Interviewer: The target is a DUF4325 domain-containing protein from Burkholderiales, with this sequence: MGLIRVLDHVERCYNATDGQIIHDVIEKHWHGGESVTLSFDGVDSVPSSFVNVALISFLDQYDFEEIKRKLRFVRTSSQINEMIRTRFSFEAKRKADEVH

The starting minibinder is: SEEEAREERRRRAQIAKLKPQVRKARRRLREMERSGEYSEAEVREQRRRLTGLKIDLMIAQMLVE

Predicted structure:
């Protein structure tokens, strides 16, 4: 299990560009055969632009069940939890409905 | 910290709440499929409900730990 500290790779979680950096780090670990634990230690909140690019974008390539097997979050604030939850819930359900 | 522990307990409680809902929805879907008394649309709607509950449960599980 690979631990990725977000603040080891970006100065802050501010925008889509920051999100892309985190997205690429996660994907590199996955291609190397490692699941990822993403730590938000030191981060109080994240905007949807960051979450969409860093995390939600994987729904274009992977089923949500696969993402769930290979990705965990730790050291999250209540705002970060809610942002991740709402964005994944909406997009995963929308995508599952389109397949039916 | 105490706040982190409280948040984790809330998330674990959500998981405990969602698991029986998933089981109930799965059981109902199996009953609908076996009976043959339901339209394809009705079965599809129940399958959507089950899928949505499973997604909610998986998200809750990703945020624990």
């Amino acid at each position: 299990m690979g631990l990725i500290r977000v603040l080891d790779h970006v100065e802050r979680c501010y925008n889509a560009t920051d999100g892309q950096i985190i997205h690429d780090v996660i994907e590199k670990h996955w291609h190397g055969g490692e699941s990822v634990t993403l730590s938000f230690d030191g981060v109080d909140s994240v905007p949807s632009s960051f979450v969409n690019v860093a995390l939600i974008s994987f729904l274009d390539q992977y089923d949500f069940e696969e993402i769930k097997r290979k990705l965990r979050f730790v050291r999250t604030s209540s705002q970060i939890n809610e942002m991740i939850r709402t964005r994944f819930s909406f997009e995963a359900k929308r995508k599952a409905d389109e397949v039916h | 910290s105490e706040e982190e522990a409280r948040e984790e307990r809330r998330r674990r409680a959500q998981i405990a709440k969602l698991k029986p809902q998933v089981r109930k929805a799965r059981r109902r879907l199996r009953e609908m499929e076996r009976s043959g008394e339901y339209s394809e649309a009705e079965v599809r709607e129940q399958r959507r409900r089950l899928t949505g509950l499973k997604i909610d449960l998986m998200i809750a599980q990703m945020l624990v730990e």

Designer: All the structures and binding outcomes here are computed predictions, and none is a measurement.

Interviewer: The first step is Pro20Val/Lys54Ile in the binder. What happens?

Designer: The modelled interface deteriorates, so the starting design remains the current lead. Neither Pro20, in the first helix, nor Lys54, in the second, has a consistent contact with the target, yet the variant cannot be placed reliably. The contacts do not explain this result.

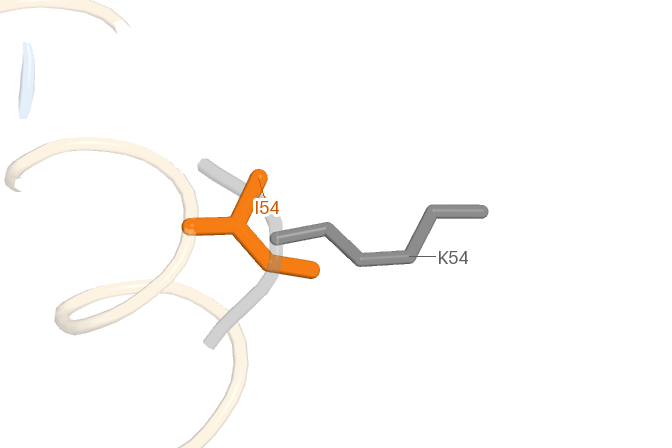
Lys54Ile is shown with the old side chain gray and the new one orange; target residues, blue in other close-ups, are too distant to appear. Only one of the repeated predictions is pictured each time, with dashes for its possible hydrogen bonds; the discussion ignores those that don't recur across predictions.

Interviewer: What about Glu4Arg, in the first helix?

Designer: It is computed to be favorable and joins the current lead. Glu4 has no steady partner, whereas arginine grazes the target's loop residues Arg75 and Thr76. Its longer reach may help, although such light contact beside another positive charge is only a partial explanation.

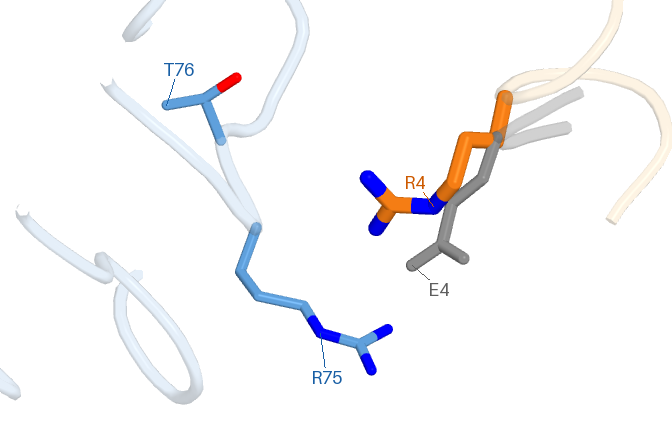
Glu4Arg is shown with target Arg75 and Thr76.

Interviewer: How does Asp56Glu, in the second helix, fare?

Designer: The modelled interface improves, and Glu56 is carried forward. Aspartate forms a salt bridge with target Lys93. Glutamate keeps it, rests against that lysine, and adds a salt bridge to target Arg85 and a hydrogen bond to target Ser89. The extra methylene probably puts the same negative charge within reach of more partners.

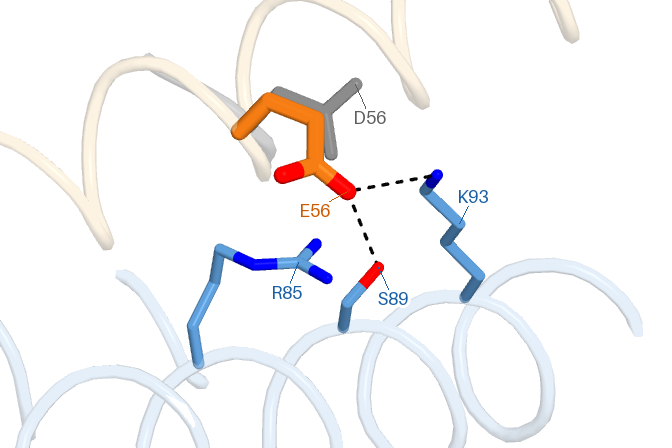
Asp56Glu is shown with target Arg85, Ser89 and Lys93.

Interviewer: And Thr51Phe/Ile59Gln, in the same helix?

Designer: The calculation strongly disfavors the pair, so it is dropped. In the current lead, Thr51 only brushes target Ala96, while Ile59 nestles against target Phe64, Arg85, Phe88 and Ser89. The variant has no dependable bound arrangement. A polar amide may suit those aromatic rings poorly, but the bulky Phe51 could also contribute.

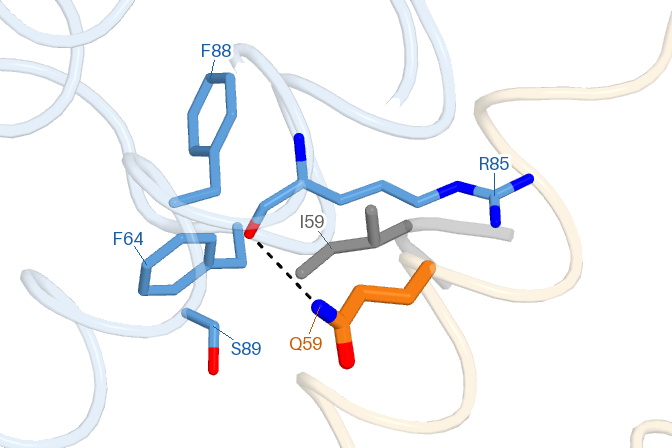
Ile59Gln is shown with target Phe64, Arg85, Phe88 and Ser89.

Interviewer: What does Glu7Asp do in the first helix?

Designer: The modelled interface is about as good as before, and the current lead stays. Glu7 lies against target Ser78 and Asn81, hydrogen bonding to the latter. The shorter aspartate touches Ser78 and bonds to it instead, which looks like an even trade.

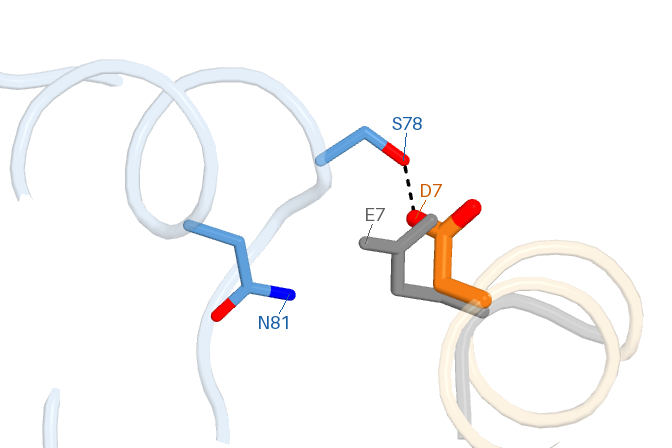
Glu7Asp is shown with target Ser78 and Asn81.

Interviewer: What comes of Ile59Leu?

Designer: It is computed to be highly unfavorable, and Ile59 stays. Leucine meets the same target residues: Phe64, Arg85, Phe88 and Ser89. Elsewhere, binder Glu7 loses its hydrogen bond to target Asn81, and binder Glu65 trades contact with target Val74 for a salt bridge with target Arg72. Moving the side chain's branch point may disturb the fit, though the contacts hardly explain so large an effect.

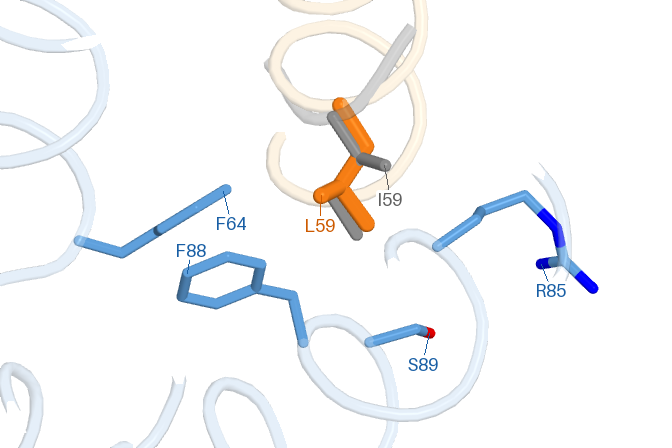
Ile59Leu is shown with target Phe64, Arg85, Phe88 and Ser89.

Interviewer: And Glu65Tyr, at the binder's tail?

Designer: The calculation disfavors it, so glutamate remains. Binder Glu65 touches target Val74 and hydrogen bonds to the backbone of target Arg75. Tyrosine instead leans on target Asn81 and bonds to it, while binder Glu7 loses its own bond there. Binder Val64 gains a backbone hydrogen bond with target Phe73, and binder Arg11 is no longer near target Arg85, but these changes apparently do not compensate.

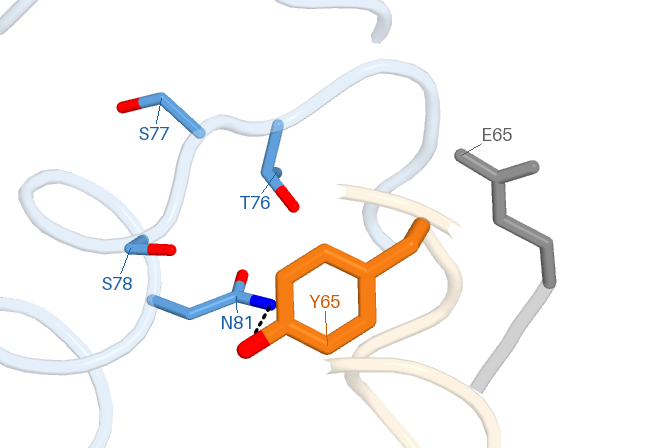
Glu65Tyr is shown with target Thr76, Ser77, Ser78 and Asn81, the old binder overlaid on the new pose.

Interviewer: What happens with Ile59Val/Met62Arg?

Designer: The modelled interface deteriorates sharply, and neither replacement is kept. Met62, late in the second helix, sits among target Phe64, Lys68, Leu71 and Phe73, and its backbone hydrogen bonds to that of Phe73. No reliable placement emerges for the variant. Arginine would bring charge into a largely nonpolar site and valine would fill less space, but this step cannot separate their effects.

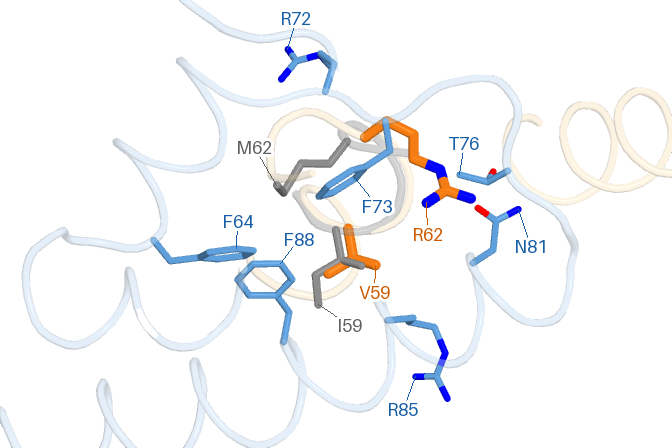
Ile59Val/Met62Arg is overlaid on the earlier pose, with target residues including Phe64, Phe73, Arg85 and Phe88.

Interviewer: And Met62Glu by itself?

Designer: It is strongly disfavored by the calculation, so Met62 stays. Where methionine fits against target Phe64, Leu71 and Phe73, the glutamate variant yields no trustworthy pose. The likely reason is the cost of stripping water from a carboxylate to seat it among hydrophobic side chains, even with target Lys68 nearby.

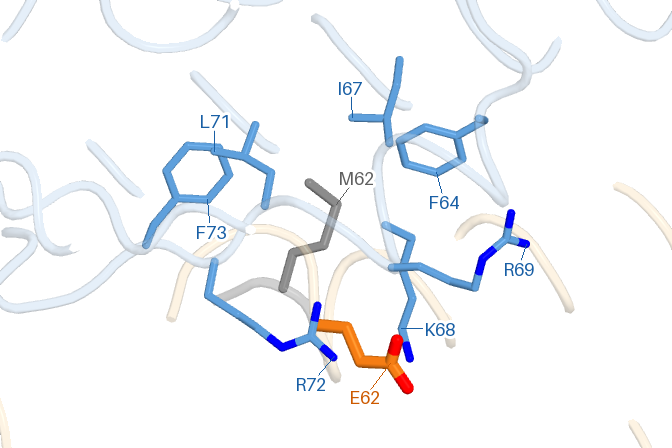
Met62Glu is overlaid on the earlier pose, with target residues including Phe64, Lys68, Leu71 and Phe73.

Interviewer: How about Arg11Ile, in the first helix?

Designer: The calculation favors it, and it joins Arg4 and Glu56 in the current lead. Arg11 holds a positive charge close to target Arg85, whereas the neutral isoleucine just skims target Asn81. Relief of repulsion plausibly matters more than that light touch. The gain comes despite binder Glu65 losing contact with target Val74.

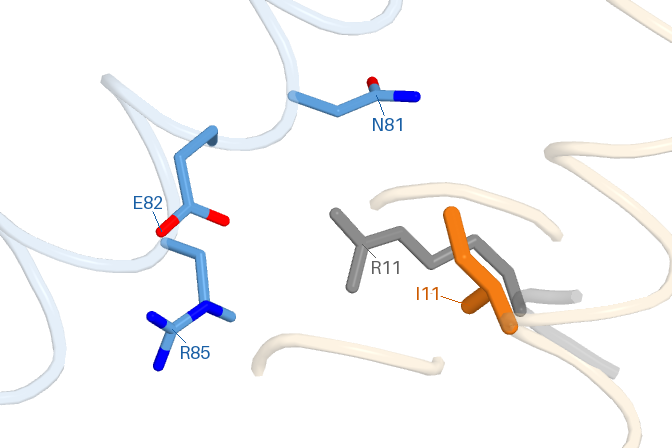
Arg11Ile is shown with target Asn81, Glu82 and Arg85.

Interviewer: What does Ile55Thr/Ile59Lys give?

Designer: The pair is computed to be very unfavorable and is set aside. Ile55 lies against target Phe64, Ala92 and Lys93, a helical turn from Ile59, which also touches Phe64. The variant's position on the target is uncertain. A small polar residue and a charged one probably break up this hydrophobic stripe, and lysine might repel target Arg85, but neither replacement can be singled out.

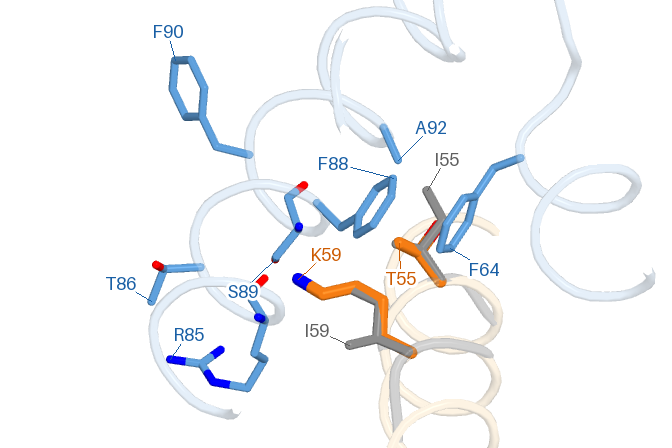
Ile55Thr/Ile59Lys is overlaid on the earlier pose, with target residues including Phe64, Arg85, Phe88 and Ala92.

Interviewer: And Glu56Asn/Gln61Met?

Designer: The modelled interface deteriorates greatly, leaving the current lead unchanged. Glu56 pairs with target Arg85 and Lys93, while Gln61 touches target Lys68 and hydrogen bonds to it. The variant finds no convincing placement. Asparagine cannot form salt bridges and methionine is a poor hydrogen bond partner, so either loss could matter.

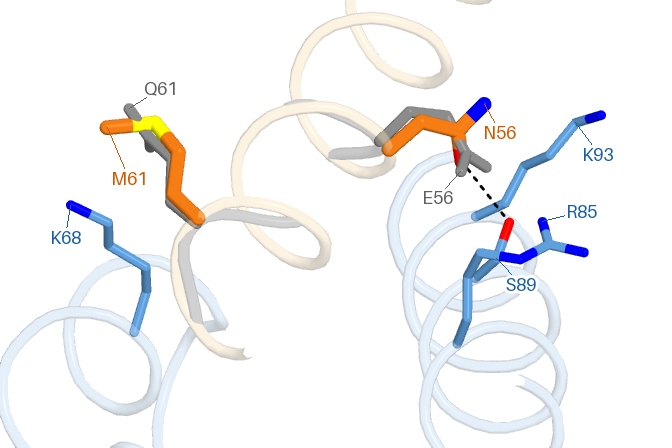
Glu56Asn/Gln61Met is shown with target Lys68, Arg85, Ser89 and Lys93.

Interviewer: What about Glu7Asp/Glu8Gln?

Designer: This step is computed to be favorable, and both replacements are carried forward. Position 7 keeps touching target Ser78 and exchanges its hydrogen bond to target Asn81 for bonds to the side chain and backbone of Ser78. Position 8 has no lasting contact before or after. Binder Glu65 regains target Val74 and the Arg75 backbone, while binder Gln61 loses its bond to target Lys68. Glu7Asp alone is neutral in an earlier background and Glu8Gln is never tried alone, so the credit belongs to the pair.

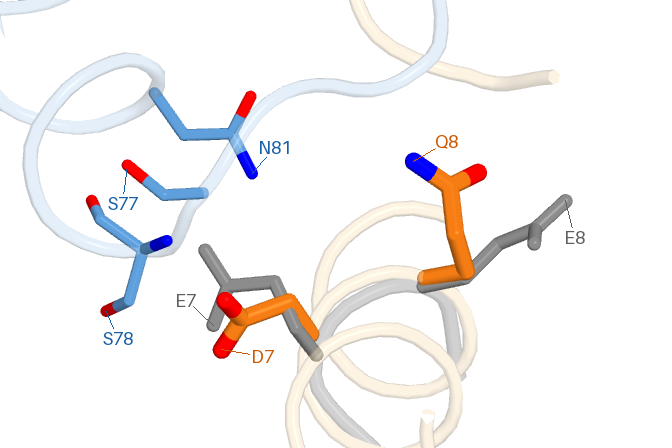
Glu7Asp/Glu8Gln is shown with target Ser77, Ser78 and Asn81.

Interviewer: How does Ile55Gln fare?

Designer: It is disfavored by the calculation, and Ile55 stays. Glutamine still meets target Phe64 and Ala92 but no longer Lys93. Binder Glu56 loses its salt bridge to target Arg85, binder Asp7 shifts its hydrogen bonding from target Ser78 to Asn81, and binder Met62 picks up target Phe88. The nonpolar isoleucine probably seats the helix better.

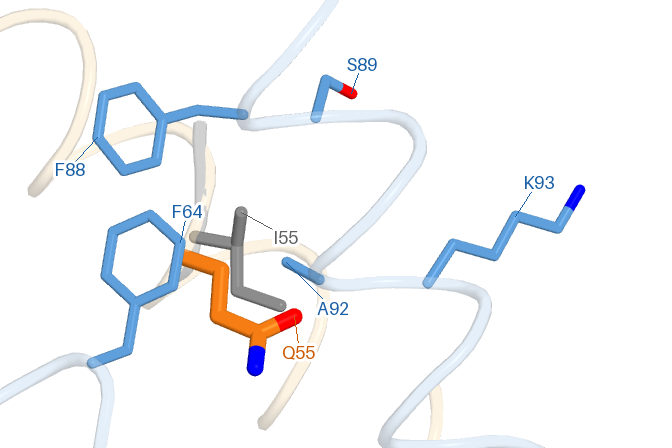
Ile55Gln is shown with target Phe64, Phe88, Ser89, Ala92 and Lys93.

Interviewer: And Asp7Gln?

Designer: It is computed to be roughly neutral, so the current lead keeps Asp7. Glutamine stays against target Ser78 but lacks aspartate's hydrogen bonds. This suggests that neither those bonds nor the negative charge is essential here.

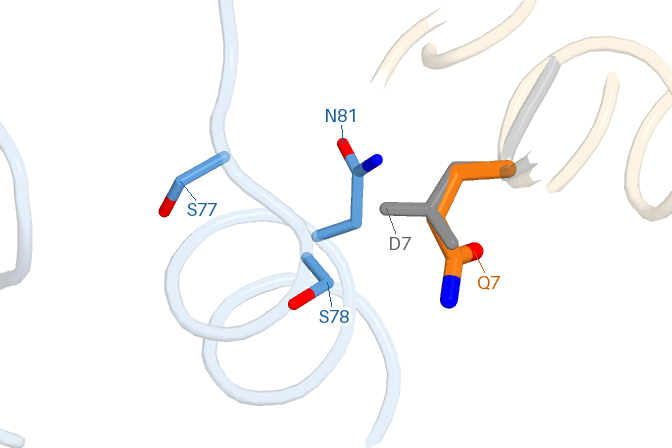
Asp7Gln is shown with target Ser77, Ser78 and Asn81.

Interviewer: What does Ile59Val do alone?

Designer: The modelled interface deteriorates, and isoleucine is retained. Valine keeps contact with target Phe64, Arg85 and Phe88 but loses Ser89. It branches at the same carbon as isoleucine while being a carbon smaller. That may be why it fits less well, yet costs less than leucine does in an earlier background.

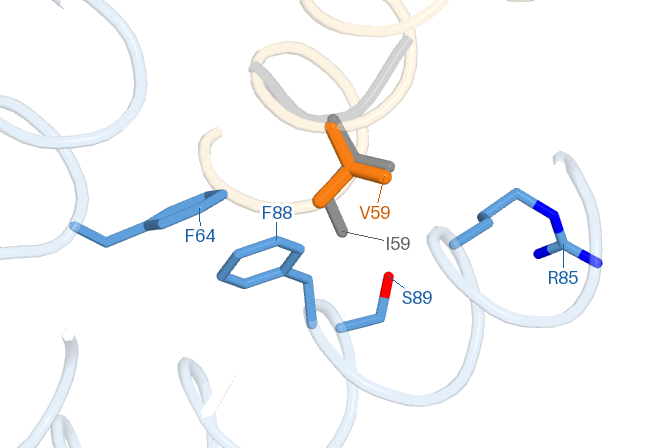
Ile59Val is shown with target Phe64, Arg85, Phe88 and Ser89.

Interviewer: Which design comes out best overall?

Designer: The one carrying Glu4Arg/Glu7Asp/Glu8Gln/Arg11Ile/Asp56Glu. The calculation favors it far above the start, and its interface is predicted with confidence. Its sequence is: SEERARDQRRIRAQIAKLKPQVRKARRRLREMERSGEYSEAEVREQRRRLTGLKIELMIAQMLVE

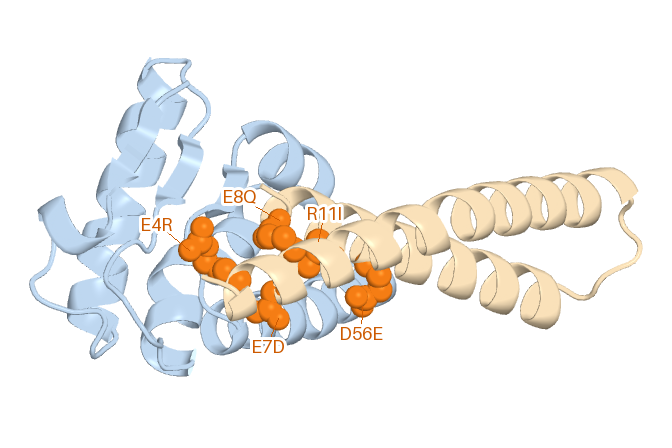
The whole final complex is shown with the target pale blue, the binder pale orange and the side chains that differ from the start as orange spheres.

Interviewer: What does this target want from a binder?

Designer: The predictions favor a hydrophobic stripe on the binder's second helix, with Ile55, Met58, Ile59 and Met62 gathered around target Phe64, and Leu63 against target Phe73, Asn81 and Ile84. Position 59 prefers isoleucine even over leucine and valine. Polar or charged residues at 55, 59 and 62 are best avoided, since every variant carrying one is disfavored. Positions 58 and 63 are never varied.

Beside that stripe, the predictions favor glutamate at 56, long enough to reach both target Arg85 and Lys93, while binder Arg48 pairs with target Asp97. At the binder's tail, glutamate is preferred to tyrosine. On the first helix, they favor arginine at 4, tolerate several polar side chains at 7, and prefer neutral isoleucine at 11 to a positive charge beside target Arg85.